# Nanobody mutations against a bacterial DUF433 domain-containing protein

Target, a bacterial DUF433 domain-containing protein: MTPSLNGQALIIRNERGLTISGTRITLYDVMDYMSAQYPPKFIQELFELTEEQIKAALAYIETNRDTVEAEYQIVLKEAEELRRHYEEKNRDLIARLAAQPPKPGQEAVRAKLQAAKAKFESRS

Starting nanobody, numbered sequentially along its chain: QLQLVESGGGLVQAGGSMRLSCAASGTIRKMIVGWHRQAPGKQRELVAKIILSFPYYDDSVKGRFTISRDNTKNTVYLQMNSLKVEDTAVYYCAAIKSIRSPPYYWGQGTQVTVSS

Folding the sequences together gives this model.
């Protein structure tokens, strides 16, 4: 008998939302690849799910389509906001690294890069 | 944590070929790994990406560029053939865990310049 023998649902709700029991994989993670039209076998391999786990996830999504889709749209919106945040943070990090005082070795590397850039530009 | 280092860029004549490499400091086997490029005055754009064995290409490079991976070396390659002046850009390697998450790991970039 599979994990469902305990009377435990294979799909549970926790602080991350709808989640495959015993894993950190949410149904929204599964929907990321379903909406990109990856086959169930690919999704199963990617997340290292058992056949029971992927089947339960897909069945839950189909049975509860409206609810899961609504929650997924919220997850997508939050992911887009986070993506914009990290893009701003990455720009700041690059600027800080460029402004740092040279260290031993970094000065030599910087000099080599500047020399290579100058040589390249003079050949344009 | 994860560090990406691009290599293989340089100057090449139009119609020529070049291979870029992206070496990772750790396993990238199940990550989405992609190549992006940014030309002067333009937005950074996705060129190609690969998940497991599934490649994807922007229409502007389809048929000319090939992305591949070597999991034993934790390295992803971009083979660029039939290069055009329009392909001139800084090419960045990126890796992320999920298609809805932003790239968290970026390389420093490698310049590709295609001369006429």
């Amino acid at each position: 008998m599979t994990p469902s023998l305990n009377g435990q649902a294979l799909i549970i709700r926790n602080e991350r939302g709808l989640t495959i029991s015993g894993t950190r994989i949410t149904l929204y993670d599964v929907m990321d690849y379903m909406s990109a039209q990856y086959p169930p076998k690919f999704i199963q391999e990617l997340f290292e799910l058992t056949e029971e786990q992927i089947k339960a996830a897909l069945a839950y999504i189909e049975t509860n389509r409206d609810t899961v889709e609504a929650e997924y749209q919220i997850v997508l919106k939050e992911a887009e906001e986070l993506r914009r945040h990290y893009e701003e943070k990455n720009r700041d990090l690059i600027a800080r690294l460029a402004a740092q005082p040279p260290k031993p070795g970094q000065e030599a590397v910087r000099a080599k890069l500047q020399a290579a850039k100058a040589k390249f530009e003079s050949r344009s | 944590q994860l560090q990406l280092v691009e290599s293989g860029g340089g100057l090449v004549q139009a119609g020529g070929s070049m291979r870029l490499s992206c070496a990772a400091s750790g396993t990238i086997r199940k990550m989405i790994v992609g190549w992006h490029r940014q030309a002067p005055g333009k937005q950074r754009e996705l060129v190609a990406k690969i998940i497991l064995s599934f490649p994807y290409y922007d229409d502007s490079v389809k048929g000319r560029f090939t992305i591949s991976r070597d999991n034993t070396k934790n390295t992803v390659y971009l083979q660029m053939n039939s290069l055009k002046v329009e392909d001139t850009a800084v090419y960045y390697c990126a890796a992320i865990k999920s298609i809805r998450s932003p790239p968290y790991y970026w390389g420093q970039g490698t310049q590709v310049t295609v001369s006429s």

All structures, and all verdicts on how a mutation affects binding, are computed rather than measured.

1. The first candidate carries Y104M in CDR3, where the tyrosine has no stable contact with the target. It ranks level with the starting design, which remains the incumbent. The binder shifts its pose, but methionine finds no lasting partner either.

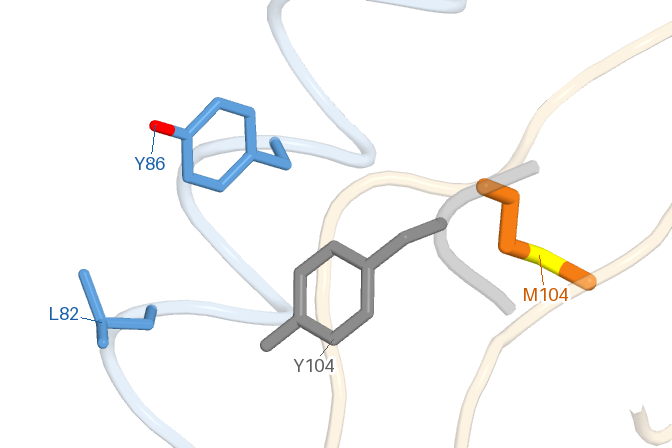
Y104M beside target L82 and Y86, with the old side chain gray, the new one orange and target residues blue. Dashes in these pictures mark polar contacts in a single prediction; the text goes by what most predictions agree on, which may be fewer bonds.

2. K30R and Y104D come together, changing a CDR1 lysine that forms a salt bridge with target E48 and the unengaged CDR3 tyrosine. The predicted effect is negative. No reliable pose emerges, so contacts cannot explain the loss, and neither mutation can be blamed alone.

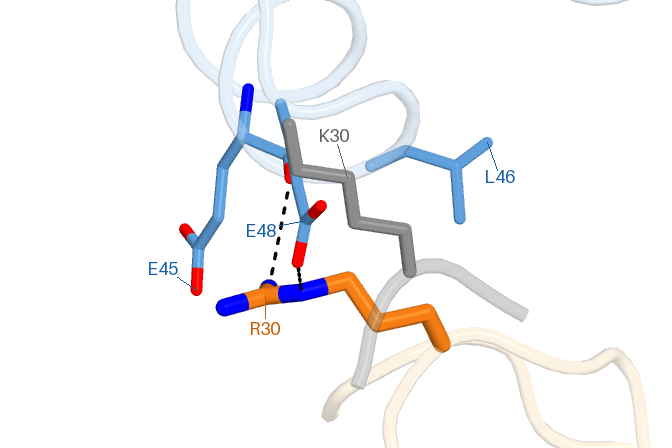
K30R with target E45, L46 and E48.

3. I99V shortens a CDR3 isoleucine that rests against target D32 and Y33. The ranking is essentially unchanged, and the incumbent stays. Valine keeps only the D32 contact, while in the shifted pose binder P103 meets target Y86, possibly offsetting the loss.

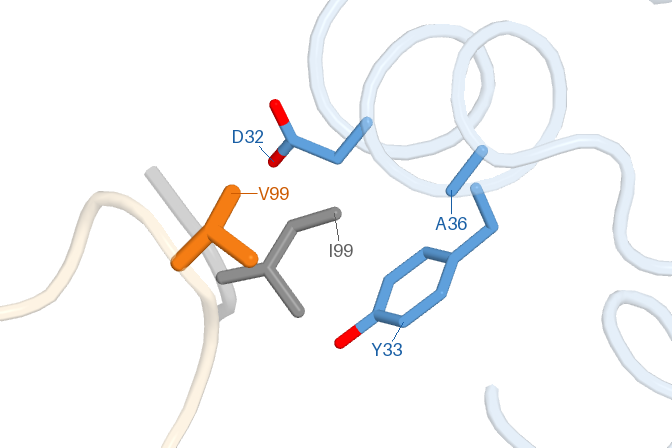
I99V with target D32, Y33 and A36.

4. Y56R replaces a CDR2 tyrosine that has no consistent partner on the target. This candidate ranks better and becomes the incumbent. In an adjusted pose, arginine hydrogen-bonds to the backbone of target A36 and lies against Y38. Its long, flexible side chain probably brings a donor within reach of a backbone carbonyl that tyrosine leaves unused.

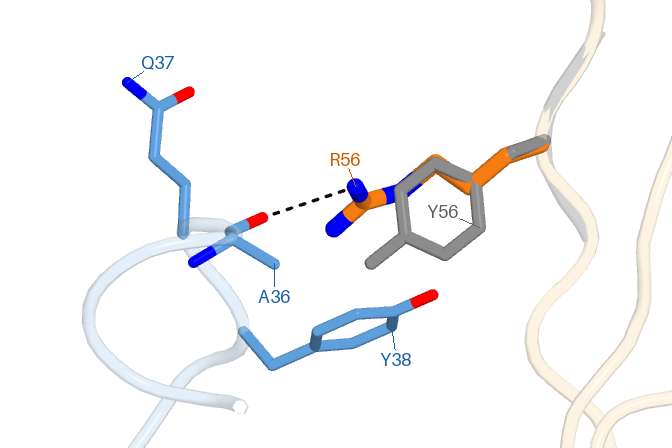
Y56R with target A36, Q37 and Y38, the old binder overlaid on the new pose.

5. S98Y enlarges a CDR3 serine that only grazes target Y33. The result ranks worse than the incumbent. Tyrosine reaches target F47, but the binder also moves, suggesting that accommodating the ring costs more than the new contact returns.

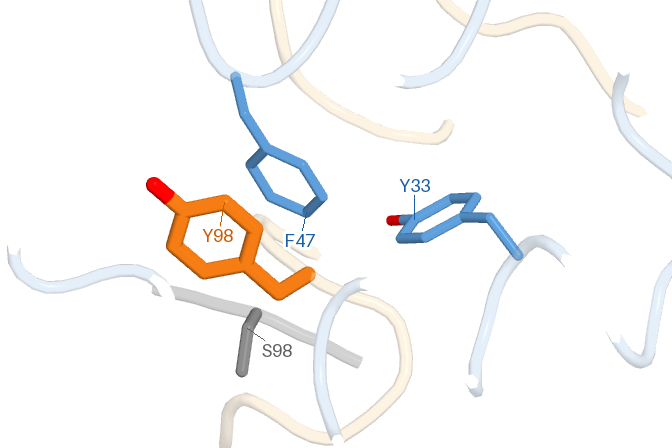
S98Y with target Y33 and F47.

6. L52Y alters a CDR2 leucine nestled against target F42, E45 and L46. The predicted effect is strongly negative. The candidate cannot be placed on the target with confidence, perhaps because this largely hydrophobic helical surface has no room for a long, rigid ring.

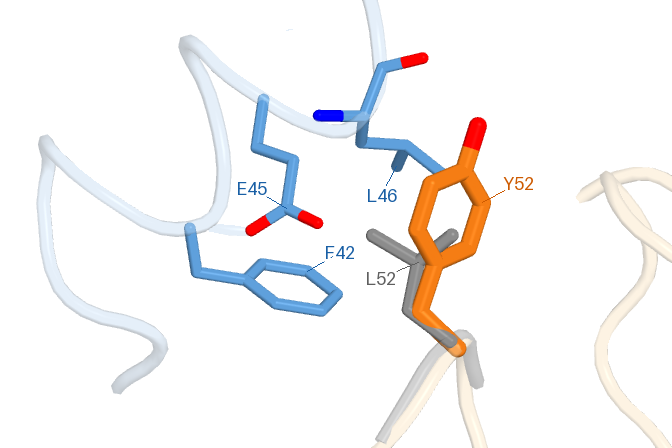
L52Y overlaid on the earlier pose, with target F42, E45 and L46.

7. L52F puts phenylalanine in place of the same leucine, at its contact with target F42, E45 and L46. It ranks worse, and leucine stays. Again the pose is uncertain. Since both aromatics lose, ring size or shape is the likely problem, with tyrosine's hydroxyl perhaps adding a further penalty.

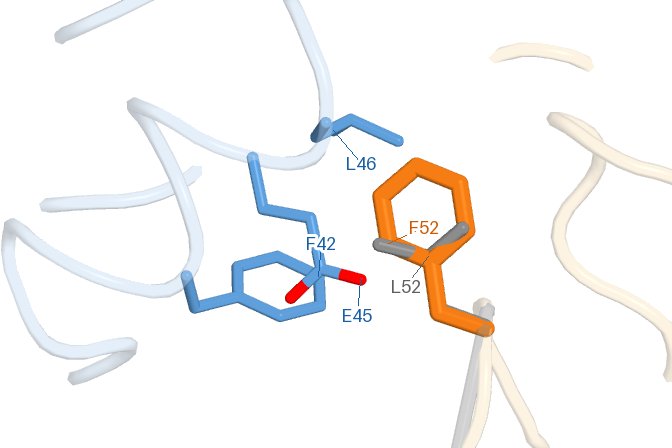
L52F overlaid on the earlier pose, with target F42, E45 and L46.

8. F54H changes a CDR2 phenylalanine that sits against target Y38 and F42. The predicted effect is neutral, so the mutation is not kept. With the binder repositioned, histidine touches only F42; a smaller, more polar ring apparently serves about as well.

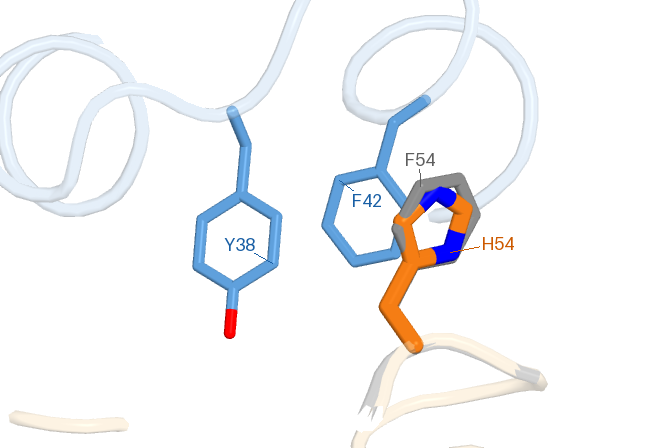
F54H with target Y38 and F42, the old binder overlaid on the new pose.

9. I99P substitutes proline for the CDR3 isoleucine on target D32 and Y33. The predicted effect is positive, and the mutation joins Y56R in the incumbent. The pose moves, yet proline touches the same two residues, so its partners do not explain the gain. It may hold the loop backbone in a shape that suits this helix.

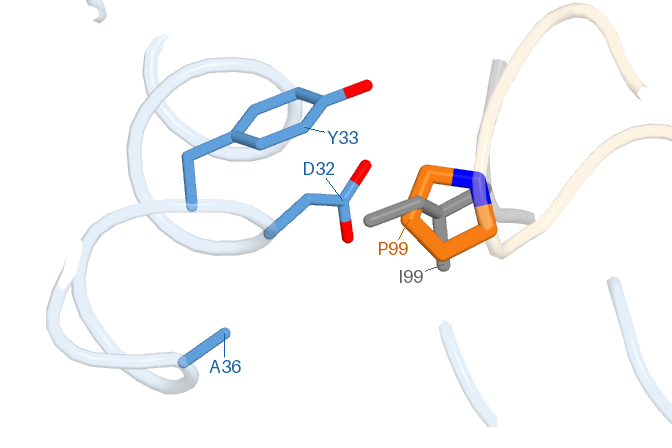
I99P with target D32, Y33 and A36.

10. R56V removes the CDR2 arginine that bonds to the backbone of target A36 and leans on Y38. The candidate ranks worse. Valine only brushes Y38 and has no side-chain donor for the hydrogen bond, which probably accounts for the drop.

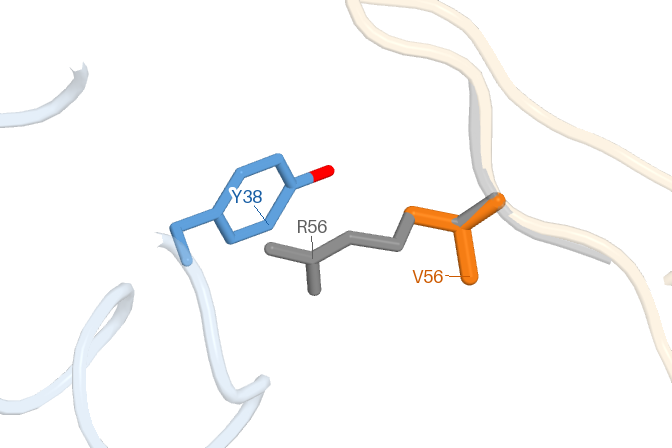
R56V with target Y38, the old binder overlaid on the new pose.

11. F54P replaces the CDR2 phenylalanine, which now covers target Y38, P39 and F42. This ranks far worse than the incumbent. No dependable complex is predicted. Proline both removes the aromatic face and restricts the backbone, and either could unsettle the loop's fit.

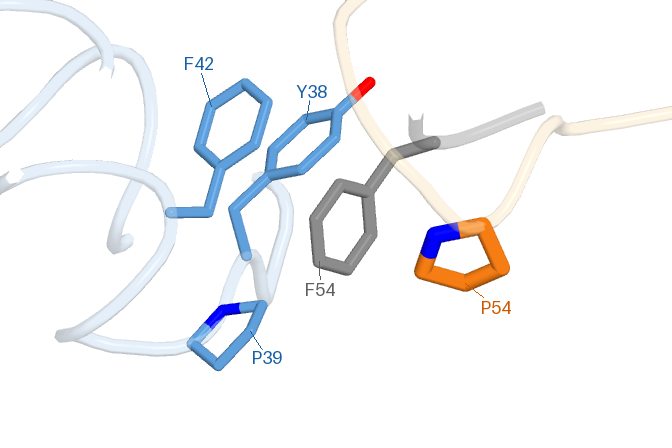
F54P overlaid on the earlier pose, with target Y38, P39 and F42.

12. I32V trims a CDR1 isoleucine in marginal contact with target Y33. Its predicted effect is negative. Valine makes the same glancing contact, so the interface offers no clear explanation.

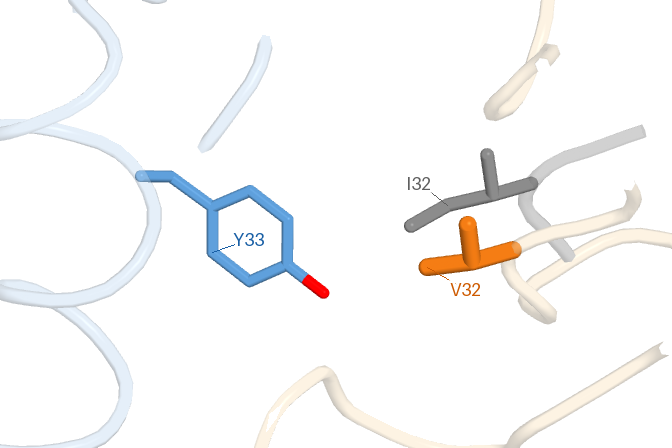
I32V with target Y33.

13. R100Y exchanges a CDR3 arginine that forms salt bridges with target D29 and D32 and lies along V75, L76 and A79. The candidate ranks far worse and has no well-defined pose. Tyrosine offers hydrophobic surface but no positive charge, so losing the pairing with both aspartates is a likely cause.

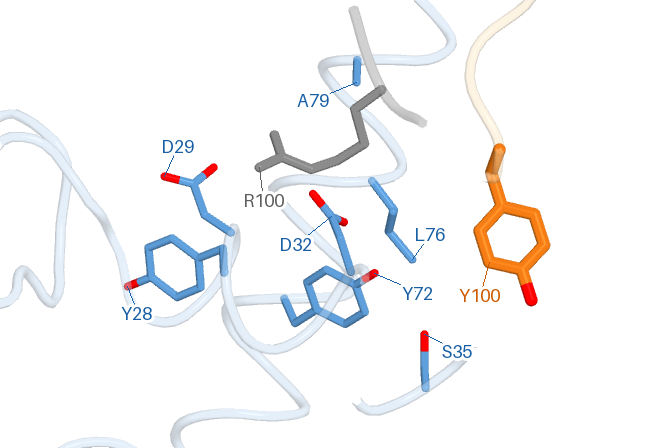
R100Y overlaid on the earlier pose, with target residues including D29, D32, L76 and A79.

14. R56Y restores the original tyrosine where the CDR2 arginine engages target Y38 and the A36 backbone. A large negative effect is predicted. The binder shifts and tyrosine holds no stable contact, reinforcing the inference that arginine's reach and hydrogen bond matter here.

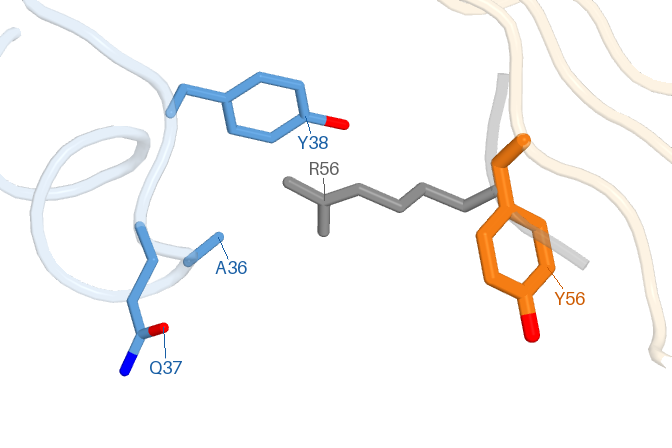
R56Y with target A36, Q37 and Y38.

15. F54Y adds a hydroxyl to the CDR2 ring lying on target Y38, P39 and F42. It ranks better and is carried forward with Y56R and I99P. Tyrosine keeps all three contacts, and no new partner explains the gain. The hydroxyl may suit a partly exposed edge while the ring preserves the packing.

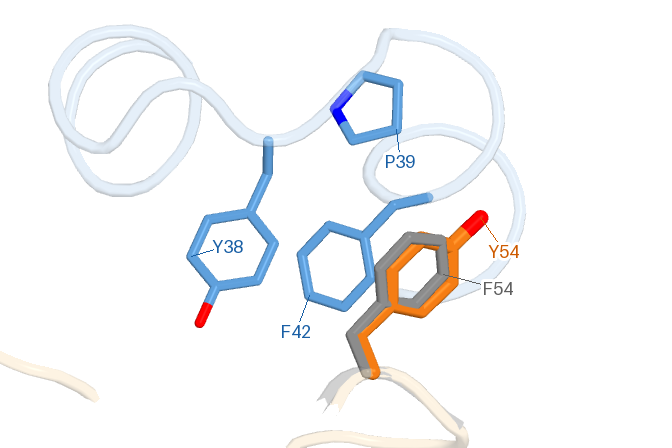
F54Y with target Y38, P39 and F42.

16. I96R places a positive charge at a CDR3 position with no persistent target contact. The ranking holds about even, leaving the incumbent in place. The arginine lies near the similarly charged target R123, and binder P102 loses its contact with target R83. Both look unfavorable, but any cost appears small or compensated.

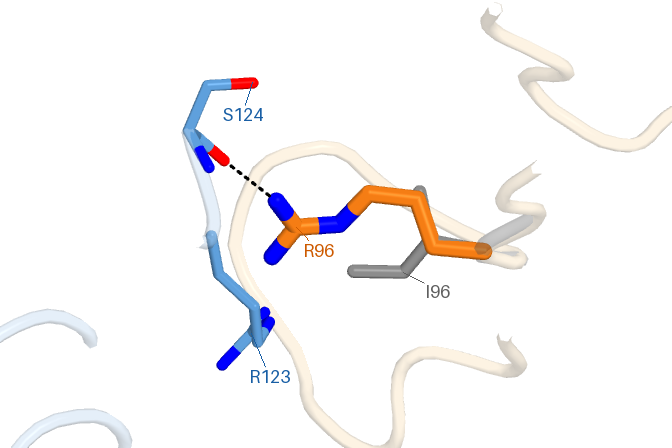
I96R with target R123 and S124, the old binder overlaid on the new pose.

17. P103I and Y104D change adjacent CDR3 residues: the proline rests on target Y86, while the tyrosine has no regular partner. Together their predicted effect is positive, and both enter the incumbent. Isoleucine gives up the Y86 contact, but binder D104 forms a salt bridge with target R123, and binder framework W106 meets target K119. The charge pair is a plausible contributor, though neither mutation is tested alone. Y104D also appears in the worse-ranked candidate 2, so any benefit may depend on the surrounding sequence.

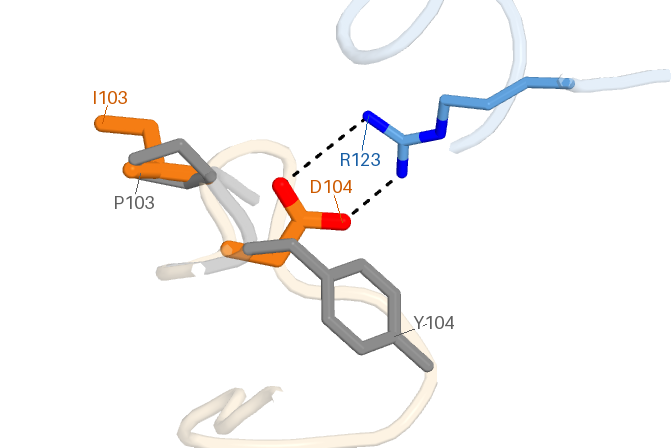
P103I and Y104D with target R123, the old binder overlaid on the new pose.

18. I32F and R56W put aromatics in place of the CDR1 isoleucine that skims target Y33 and the CDR2 arginine on target A36 and Y38. The pair ranks far worse. Binder F32 now presses against target Y33, but W56 has no stable partner. Binder I51 also loses target Y33, and binder Y54 loses target Y38. Removing the arginine is a likely cause, given candidates 10 and 14, though phenylalanine may also displace binder I51.

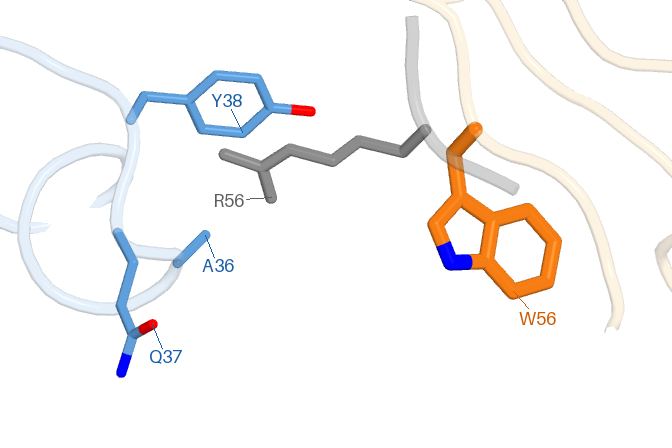
R56W with target A36, Q37 and Y38.

19. Y54T and R100L replace the CDR2 ring on target Y38, P39 and F42 and the CDR3 arginine that bridges target D29 and D32 beside V75, L76 and A79. The predicted effect is strongly negative, and no convincing pose results. Loss of aromatic packing and loss of charge pairing could each contribute, but their shares cannot be separated.

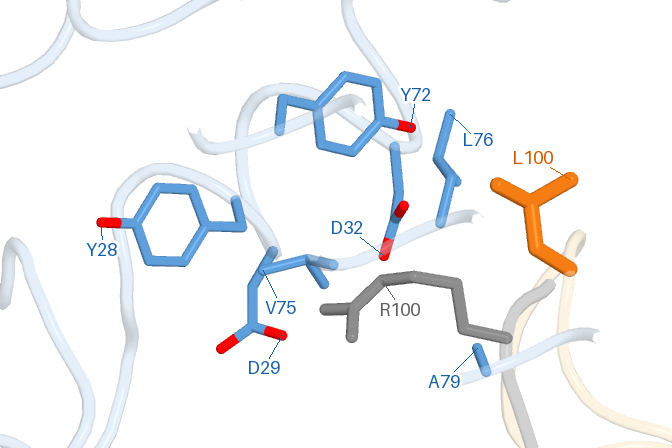
R100L overlaid on the earlier pose, with target residues including D29, D32, V75, L76 and A79.

The best design is candidate 17, carrying F54Y, Y56R, I99P, P103I and Y104D. It ranks far better than the start, and its interface is predicted with confidence.

Final sequence: QLQLVESGGGLVQAGGSMRLSCAASGTIRKMIVGWHRQAPGKQRELVAKIILSYPRYDDSVKGRFTISRDNTKNTVYLQMNSLKVEDTAVYYCAAIKSPRSPIDYWGQGTQVTVSS

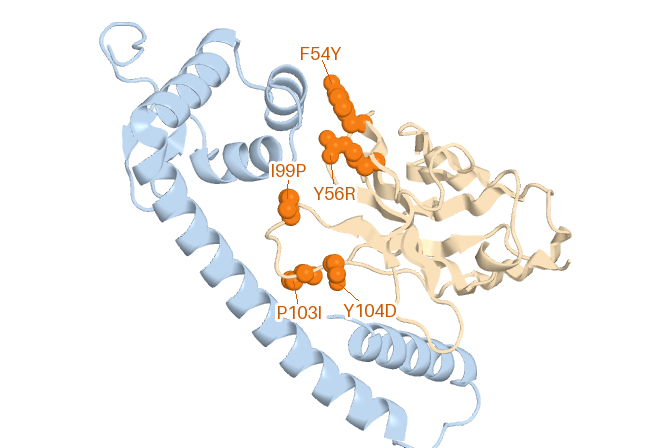
The final complex, with the target pale blue, the binder pale orange and side chains that differ from the start as orange spheres.

The predictions favor a binder whose CDR2 covers the hydrophobic patch formed by target Y33, Y38, P39, F42 and L46. Binder I51, never varied, shares this surface with position 52, where leucine is preferred to aromatics, and position 54, where an aromatic ring is favored and tyrosine does best. At the patch's edge, binder R56 reaches the target A36 backbone and outranks every alternative tried.

In CDR3, the predictions favor proline at 99 against target D32 and Y33, and arginine at 100 to pair with target D29 and D32. Aspartate at 104, introduced with isoleucine at 103, complements target R123. Other modelled contacts are not tested individually: binder R29 and K30 pair with target E48, binder P102 lies on target L82, R83 and Y86, and binder framework R44 and W106 touch target K119.

On these predictions, the changes to avoid are bulky rings at binder positions 52 and 98, proline at 54, trimming I32, and loss of either R56 or R100.